# Design review: a minibinder against a DinB family protein

The target was a DinB family protein from Acidobacteriota.

Target sequence: MKTLVDSFDRQFSALHQRSFEFVKLIPNEKLFWKPRQLNRTFATFSCGEYILRSAGKVEQTFGGITTRLWDDPFEWTLPEELSTVNSILKYLAEVEETRRQGLSLITTDEDLQREMPAPEKLKTIFEILLDTIARAEHFQGRAFATFQMFSDEKLPRI

Starting binder sequence: MSRLLERLLEILRAYGDDEVRVFRFAQKLAEEFGESVRDIYDAFIVVLINNPEFSAEIFGALAGKPSASALRRAERVLKRLVRKHS

Here is the predicted structure of the unmutated complex.
Amino acid sequence: MKTLVDSFDRQFSALHQRSFEFVKLIPNEKLFWKPRQLNRTFATFSCGEYILRSAGKVEQTFGGITTRLWDDPFEWTLPEELSTVNSILKYLAEVEETRRQGLSLITTDEDLQREMPAPEKLKTIFEILLDTIARAEHFQGRAFATFQMFSDEKLPRI
Amino acid sequence: MSRLLERLLEILRAYGDDEVRVFRFAQKLAEEFGESVRDIYDAFIVVLINNPEFSAEIFGALAGKPSASALRRAERVLKRLVRKHS
């Protein structure tokens, strides 16, 4: 039985499609526009940065599941090659392919109960996937909110 | 051979088919050597990658190839740990 695995597959696929359609709406000159930071207790990023952090969380998790090396591709700075809408769209497509391949290793709902390193403590695969979708959706939501500060374009539906 | 590397190899030979147990040893080694669990576990993974005989028997087949940047970072971690605890 794989009803729960299929549910995660649908959630990650929907997340990707929303991000992909969203990035098409962003003018290149607004990708890295930042609102004024009013509170020094947490960082405020641009809508492009939030989308990259959303996709980066997905990449980290499914890269970790497949290779056991949990990399944070955006720990320090954004790569220079991710500076345009088209380059971001290409990155999003590559992350979704990584996500599909990684999820294919999880073939039954029983597999969700297996533990693996993630990366500083053991977590069930269920916990890993749940945390990942929650964090990736959080970053996408912040990207949407930031975009709405400078645009009234209709956003993809959640 | 450094004391840390000797311990990593010993554990992989004895328990390398049991990822959860290897991770629990990483927790113990992290405490013993004053290192992070993540660094010790990354070191285990690099040792696995660099010793194909372990890769054929341990963890089953790793499902994918790590990115070049992830591998370089993990290799630097292993080198630092081996040098520090030699």
């Amino acid at each position: 039985m794989k009803t729960l695995v299929d549910s995660f597959d649908r959630q990650f696929s929907a997340l990707h499609q929303r991000s992909f359609e969203f990035v098409k709406l962003i003018p290149n000159e607004k990708l890295f526009w930042k609102p004024r930071q009013l509170n020094r207790t947490f960082a405020t990023f641009s809508c492009g940065e939030y989308i990259l952090r959303s996709a980066g969380k997905v990449e980290q998790t499914f890269g970790g599941i497949t290779t056991r090396l949990w990399d944070d591709p955006f720990e320090w700075t954004l790569p220079e090659e991710l500076s345009t809408v088209n380059s971001i769209l290409k990155y999003l497509a590559e992350v979704e392919e990584t996500r599909r391949q990684g999820l294919s290793l999880i073939t039954t709902d029983e597999d969700l109960q297996r533990e693996m390193p993630a990366p500083e403590k053991l977590k069930t695969i269920f916990e890993i996937l749940l945390d990942t979708i929650a964090r990736a959706e959080h970053f996408q939501g912040r990207a949407f909110a930031t975009f709405q500060m400078f645009s009234d374009e209709k956003l993809p539906r959640i | 051979m450094s004391r840390l590397l000797e311990r990593l190899l010993e554990i992989l030979r004895a328990y390398g088919d049991d990822e959860v147990r290897v991770f629990r040893f990483a927790q113990k080694l992290a405490e013993e050597f004053g290192e992070s669990v993540r660094d010790i576990y990354d070191a285990f993974i690099v040792v696995l990658i660099n010793n194909p005989e372990f890769s054929a028997e341990i963890f089953g087949a790793l499902a994918g190839k790590p990115s070049a940047s992830a591998l370089r970072r993990a290799e630097r971690v292993l080198k630092r740990l081996v040098r520090k605890h030699s």

None of these binders was made or assayed; all structures and binding effects are predictions.

## Trial 1: R38M/K65Q/A70Y

In the starting binder, the first template, Arg38 hydrogen-bonded to the target's Trp70 backbone and lay against its Pro119. Binder Lys65 grazed target Thr67, and binder Ala70 met target Asp71. With these mutations, predicted binding deteriorated sharply, and the template was kept. No reliable complex emerged, so the damage could not be traced to any one change.

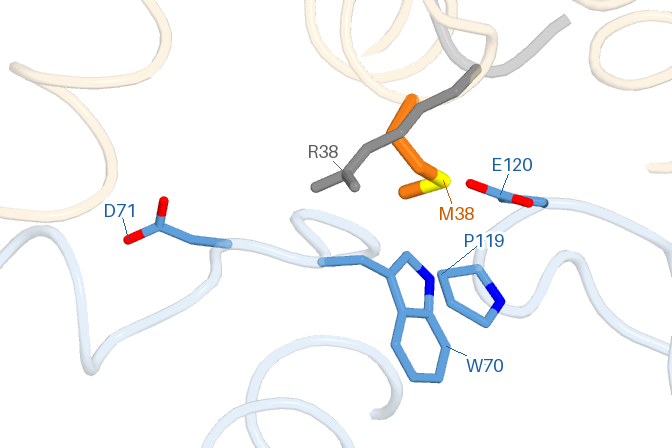
R38M, with the old side chain in gray, the new in orange, and target Trp70, Asp71, Pro119 and Glu120 in blue. Only one of the repeated predictions is pictured each time, with dashes for its possible hydrogen bonds; the discussion ignores those that don't recur across predictions.

## Trial 2: E53D/P66Y

Of these binder loop residues, Glu53 had no lasting contact, while Pro66 rested on target Thr67 and Leu69. The predicted binding outlook was negative, and the template stayed. Asp53 remained unengaged, and Tyr66 reached only target Thr67. Losing the hydrophobic contact with Leu69 was a plausible cause.

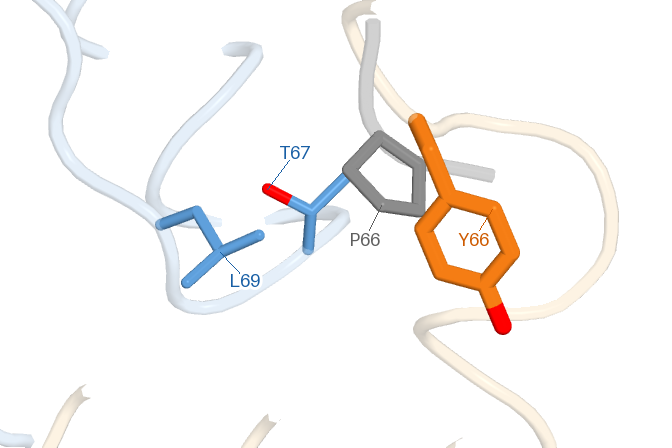
P66Y beside target Thr67 and Leu69.

## Trial 3: S69R/R73N

On binder helix 4, Ser69 hydrogen-bonded to target Asp71, which Arg73 only brushed. Following S69R/R73N, the target was predicted to be bound better, and this variant became the template. Arg69 formed salt bridges with target Glu59 and Asp71 and touched target Pro73. Asn73 hydrogen-bonded to target Asp71 and met target Trp76. Either the repositioned charge or the amide could have suited this acidic patch.

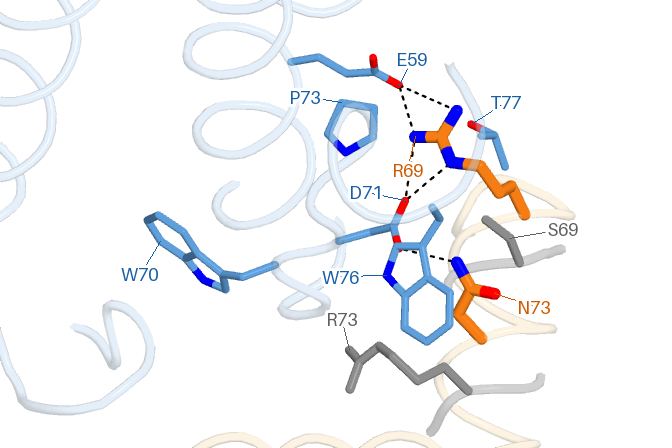
S69R/R73N among target Glu59, Asp71, Pro73 and Trp76.

## Trial 4: I45M

Ile45, on binder helix 3, sat against target Arg68 and Leu69. The mutation lowered predicted affinity and was dropped. Met45 kept both partners, but binder Asp42 lost its contact with target Leu69. The longer, more flexible methionine may have fitted less snugly than branched isoleucine.

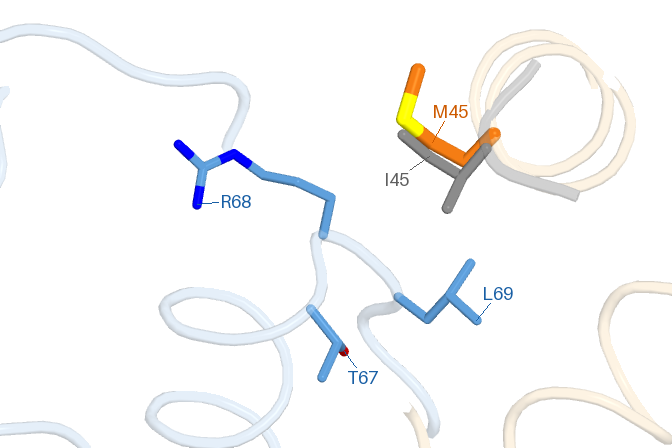
I45M next to target Thr67, Arg68 and Leu69.

## Trial 5: R76K

Arg76, on binder helix 4, made only glancing contact with target Trp76. The computed verdict was neutral for binding, and the template was unchanged. Lys76 found no consistent partner, suggesting that the original contact contributed little.

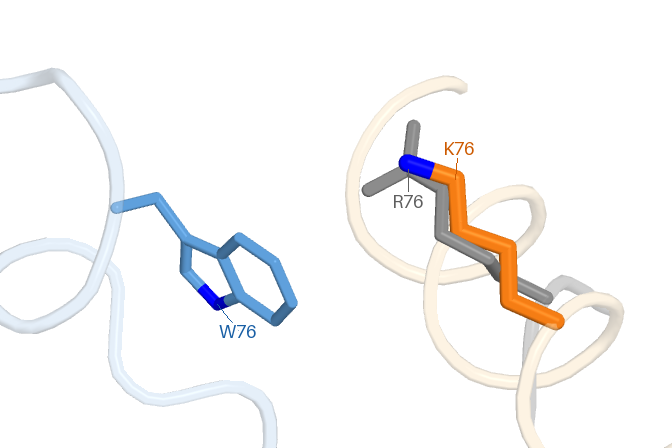
R76K near target Trp76.

## Trial 6: R38Q/I58S

Arg38, on binder helix 3, engaged the target's Trp70 backbone and Pro119, while binder loop residue Ile58 had no regular partner. Following R38Q/I58S, the binder was predicted to bind more strongly, and both mutations entered the template.

Gln38 preserved both contacts and added a hydrogen bond between its backbone and that of target Pro119; Ser58 stayed unengaged. Binder Arg69 gained contact with target Trp76 but lost Pro73 and the Asp71 salt bridge, and binder Glu19 lost its packing against target Arg68. Glutamine may have let the backbones approach while still donating a hydrogen bond, although its effect was not isolated.

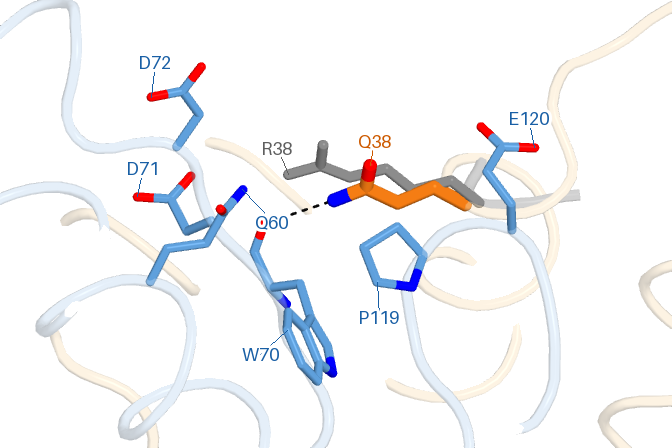
R38Q with target Trp70, Asp71, Pro119 and Glu120.

## Trial 7: E19D/Y41F/F59L

Glu19, on binder helix 2, formed a salt bridge with target Arg68 and, like Tyr41 on helix 3, touched target Pro117. Binder loop residue Phe59 had no stable contact. With these mutations, modelled binding improved, and all three were carried forward.

Asp19 retained both interactions, Phe41 reached target Arg68 as well as Pro117, and Leu59 remained unengaged. Binder Val20 gained target Leu122, while binder Val37 lost target Glu120. A shorter acid or a ring without its hydroxyl may have fitted better around Arg68.

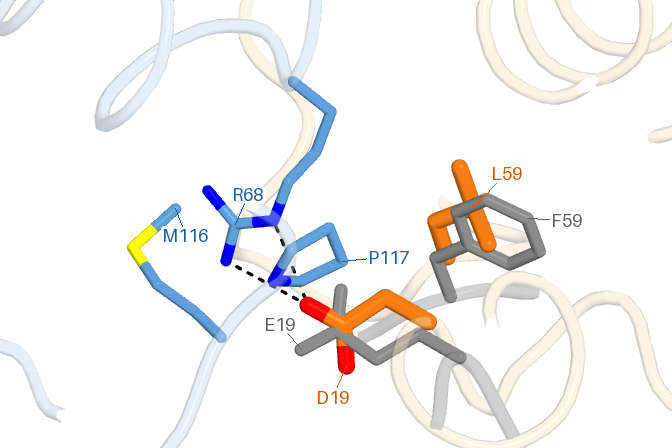
E19D and F59L, shown with target Arg68, Met116 and Pro117.

## Trial 8: D19L/F23V/G64Q

Binder Asp19 paired with target Arg68 and touched Pro117. Its helix neighbour Phe23 covered target Pro117, Glu120, Lys121 and Leu122, and binder loop residue Gly64 skimmed target Thr66 and Thr67. The predicted outlook was strongly negative, so the template stood. The variant could not be placed reliably on the target. Removing a salt bridge and a broad aromatic contact together was a likely cause, though replacing glycine could also have strained the loop.

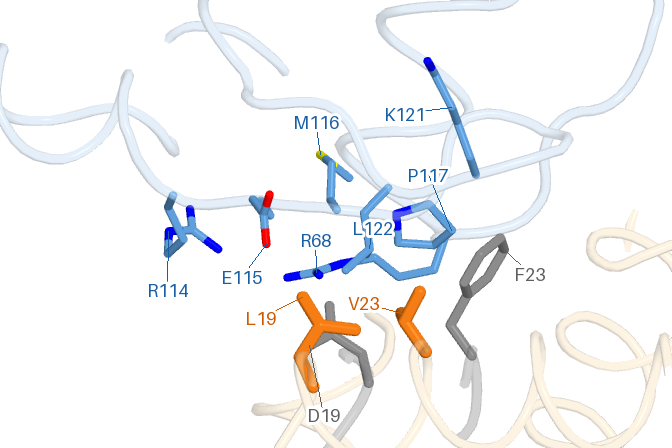
F23V and D19L with target Arg68, Pro117, Lys121 and Leu122.

## Trial 9: V20M/F41M

Binder Val20 touched target Leu122, and binder Phe41 lay against target Arg68 and Pro117. Following V20M/F41M, the target was expected to be bound about as well as by the template, which was retained. Met20 added target Glu115, whereas Met41 held no steady partner. Target Glu120 exchanged binder Phe23 for Val37. The gains and losses may have cancelled.

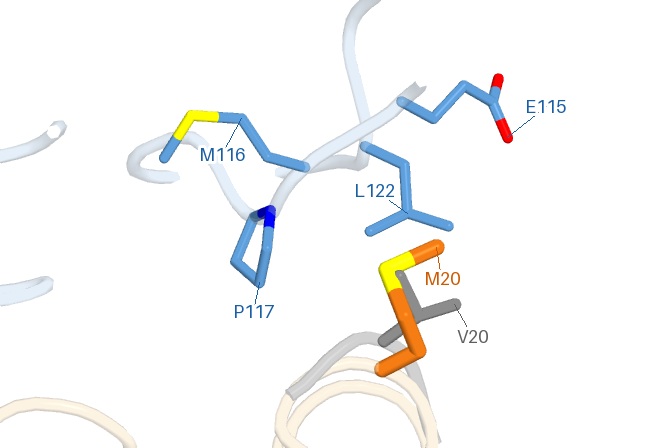
V20M beside target Glu115, Met116, Pro117 and Leu122.

## Trial 10: R24S/I45N

Arg24, on binder helix 2, leaned on target Leu122, and binder Ile45 on target Arg68 and Leu69. These mutations greatly lowered predicted affinity and were discarded. Ser24 lost its contact, Asn45 scarcely reached its partners, and binder Leu62 came away from target Arg68. Both smaller, polar replacements probably removed useful packing surface.

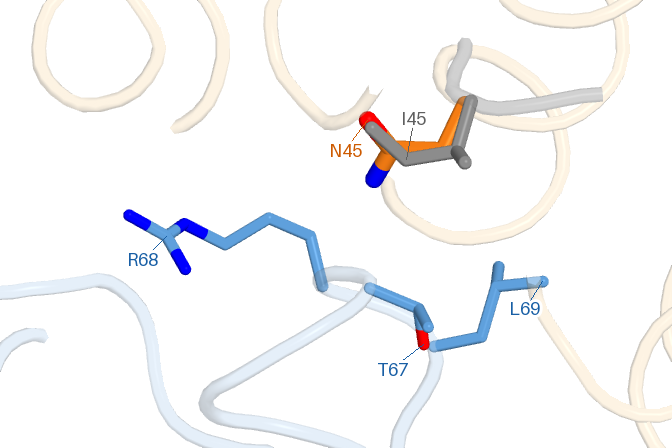
I45N alongside target Thr67, Arg68 and Leu69.

## Trial 11: A74V

Ala74, on binder helix 4, contacted target Leu69. The mutation was computed to be destabilizing for binding and was not kept. Val74 still met Leu69, but binder Gln38 traded its Trp70 hydrogen bond and Pro119 packing for a bond to the target's Glu120 backbone. Binder Arg24 gained a salt bridge with target Glu115. These distant changes suggested that the extra bulk shifted how the binder sat.

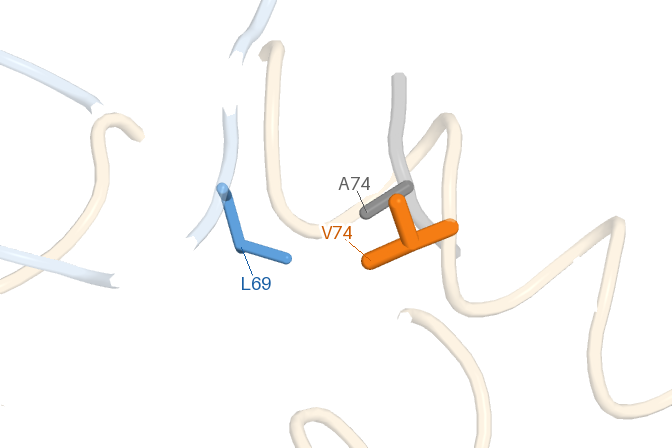
A74V against target Leu69.

## Trial 12: A70T

Ala70, also on binder helix 4, rested against target Asp71. Following A70T, the binder was expected to bind more strongly, and it became the template. Thr70 kept that contact, added a hydrogen bond to Asp71 and reached target Leu69. With a hydroxyl and a methyl group, threonine apparently suited this boundary between acidic and hydrophobic surface.

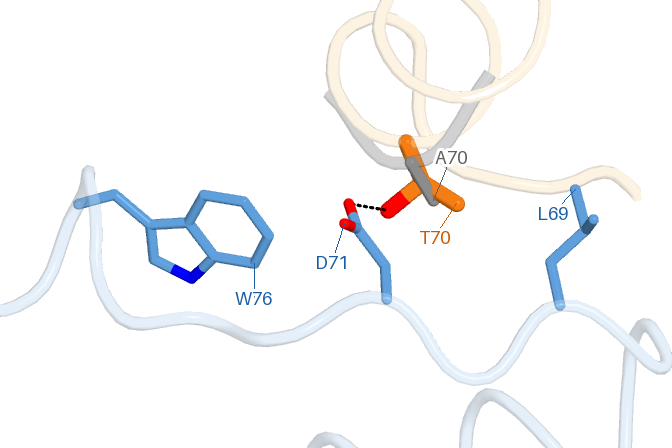
A70T with target Leu69, Asp71 and Trp76.

## Trial 13: D19E/L48A/R69S

Binder Asp19 engaged target Arg68 and Pro117, Leu48 on helix 3 had no persistent contact, and binder Arg69 lay on target Trp76. With these mutations, predicted binding deteriorated, and the template stayed.

Glu19 kept both interactions, while Ala48 and Ser69 had none that lasted. Binder Val20 and Arg24 lost target Leu122, and binder Phe41 lost target Arg68, although binder Val37, Gly60 and Ala61 gained contacts. The longer acid may have displaced helix 2, and losing Arg69 may have contributed.

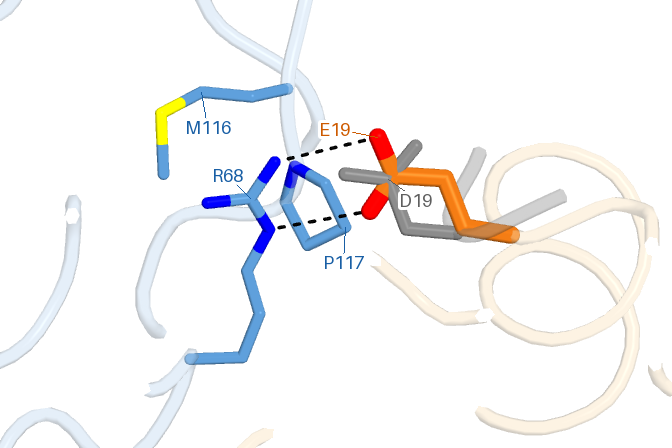
D19E near target Arg68, Met116 and Pro117.

## Trial 14: Q38H/T70I/N73R

All three binder residues made hydrogen bonds: Gln38 to the target's Trp70 backbone, and Thr70 and Asn73 to its Asp71. The modelled outlook was negative, and the template was retained. His38 and Ile70 still packed against the target but lost their hydrogen bonds, while Arg73 formed a salt bridge with Asp71. That charge pair apparently did not make up for the lost bonds.

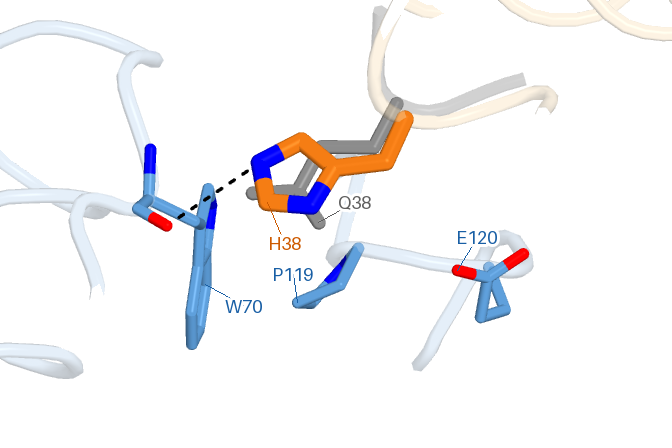
Q38H beside target Trp70, Pro119 and Glu120.

## Trial 15: D42E/N73I

Asp42, on binder helix 3, touched target Leu69, and binder Asn73 hydrogen-bonded to target Asp71. Following D42E/N73I, the target was predicted to be bound far worse, and neither mutation was kept. Glu42 gained a hydrogen bond to the target's Trp70 backbone but brought its negative charge close to Asp71, which Ile73 hardly reached. Repulsion and the lost Asp71 bond probably compounded each other.

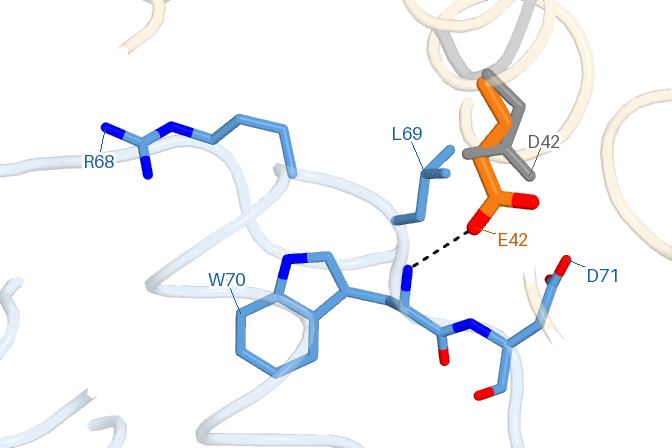
D42E with target Arg68, Leu69, Trp70 and Asp71.

## Trial 16: R69E

Binder Arg69 lay against target Trp76. Reversing its charge lowered computed affinity, so arginine stayed. Glu69 made no lasting contact, plausibly because an acid was poorly matched to the region around target Glu59 and Asp71.

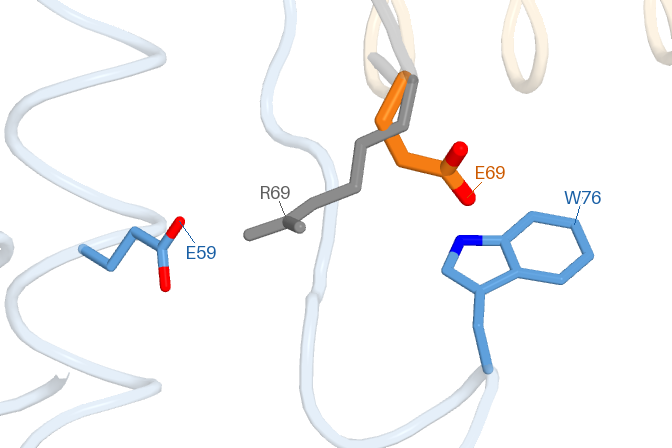
R69E near target Glu59 and Trp76.

## Trial 17: F41Y/R69F

Binder Phe41 contacted target Arg68 and Pro117, and binder Arg69 contacted target Trp76. The predicted verdict was strongly destabilizing for binding, and the template stood.

Tyr41 kept only Pro117, while Phe69 met target Glu75 and Trp76. Binder Gln38 lost its bond to target Trp70, and binder Asn73 its packing against target Asp71. Either the restored hydroxyl or an uncharged ring in the acidic patch could have disturbed the fit.

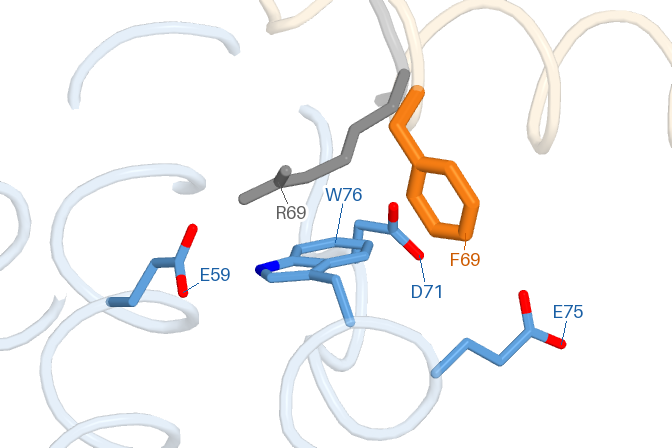
R69F among target Glu59, Asp71, Glu75 and Trp76.

## The final design

The best design was the template from trial 12, carrying E19D/R38Q/Y41F/I58S/F59L/S69R/A70T/R73N. It was predicted to bind far better than the starting binder, with a confidently modelled interface.

Final binder sequence: MSRLLERLLEILRAYGDDDVRVFRFAQKLAEEFGESVQDIFDAFIVVLINNPEFSAESLGALAGKPSARTLRNAERVLKRLVRKHS

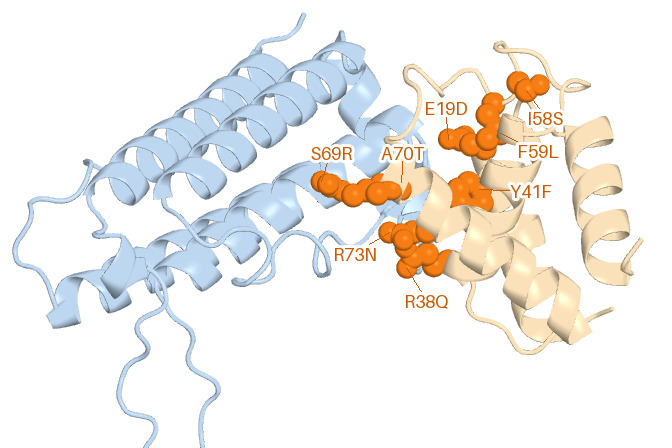
The final complex, with the target in pale blue, the binder in pale orange, and side chains that differ from the start as orange spheres.

## What this target wants from a binder

The predictions favored gripping two target segments, Thr66 to Asp71 and Pro117 to Leu122. On binder helix 2, this meant a short acid at position 19 for target Arg68 and a broad aromatic at 23 across the second segment. On helix 3, they favored glutamine at 38 for the target's Trp70 backbone, aspartate at 42 and isoleucine at 45. Designs with phenylalanine at 41 fared better than those with tyrosine, though that change was never isolated.

Around target Leu69, compact binder residues did best: proline at 66, threonine at 70 and alanine at 74. Target Asp71 was best served by neutral hydrogen-bond donors at binder positions 70 and 73, with arginine at 69 beside target Trp76.

The predictions disfavored methionine at 45, extra bulk at 74 and an acid at 69, each tested alone. Combined mutations also cautioned against lengthening the acid at 42, shrinking the side chain at 23, making position 45 polar, or replacing the donors to target Asp71 with hydrophobic residues.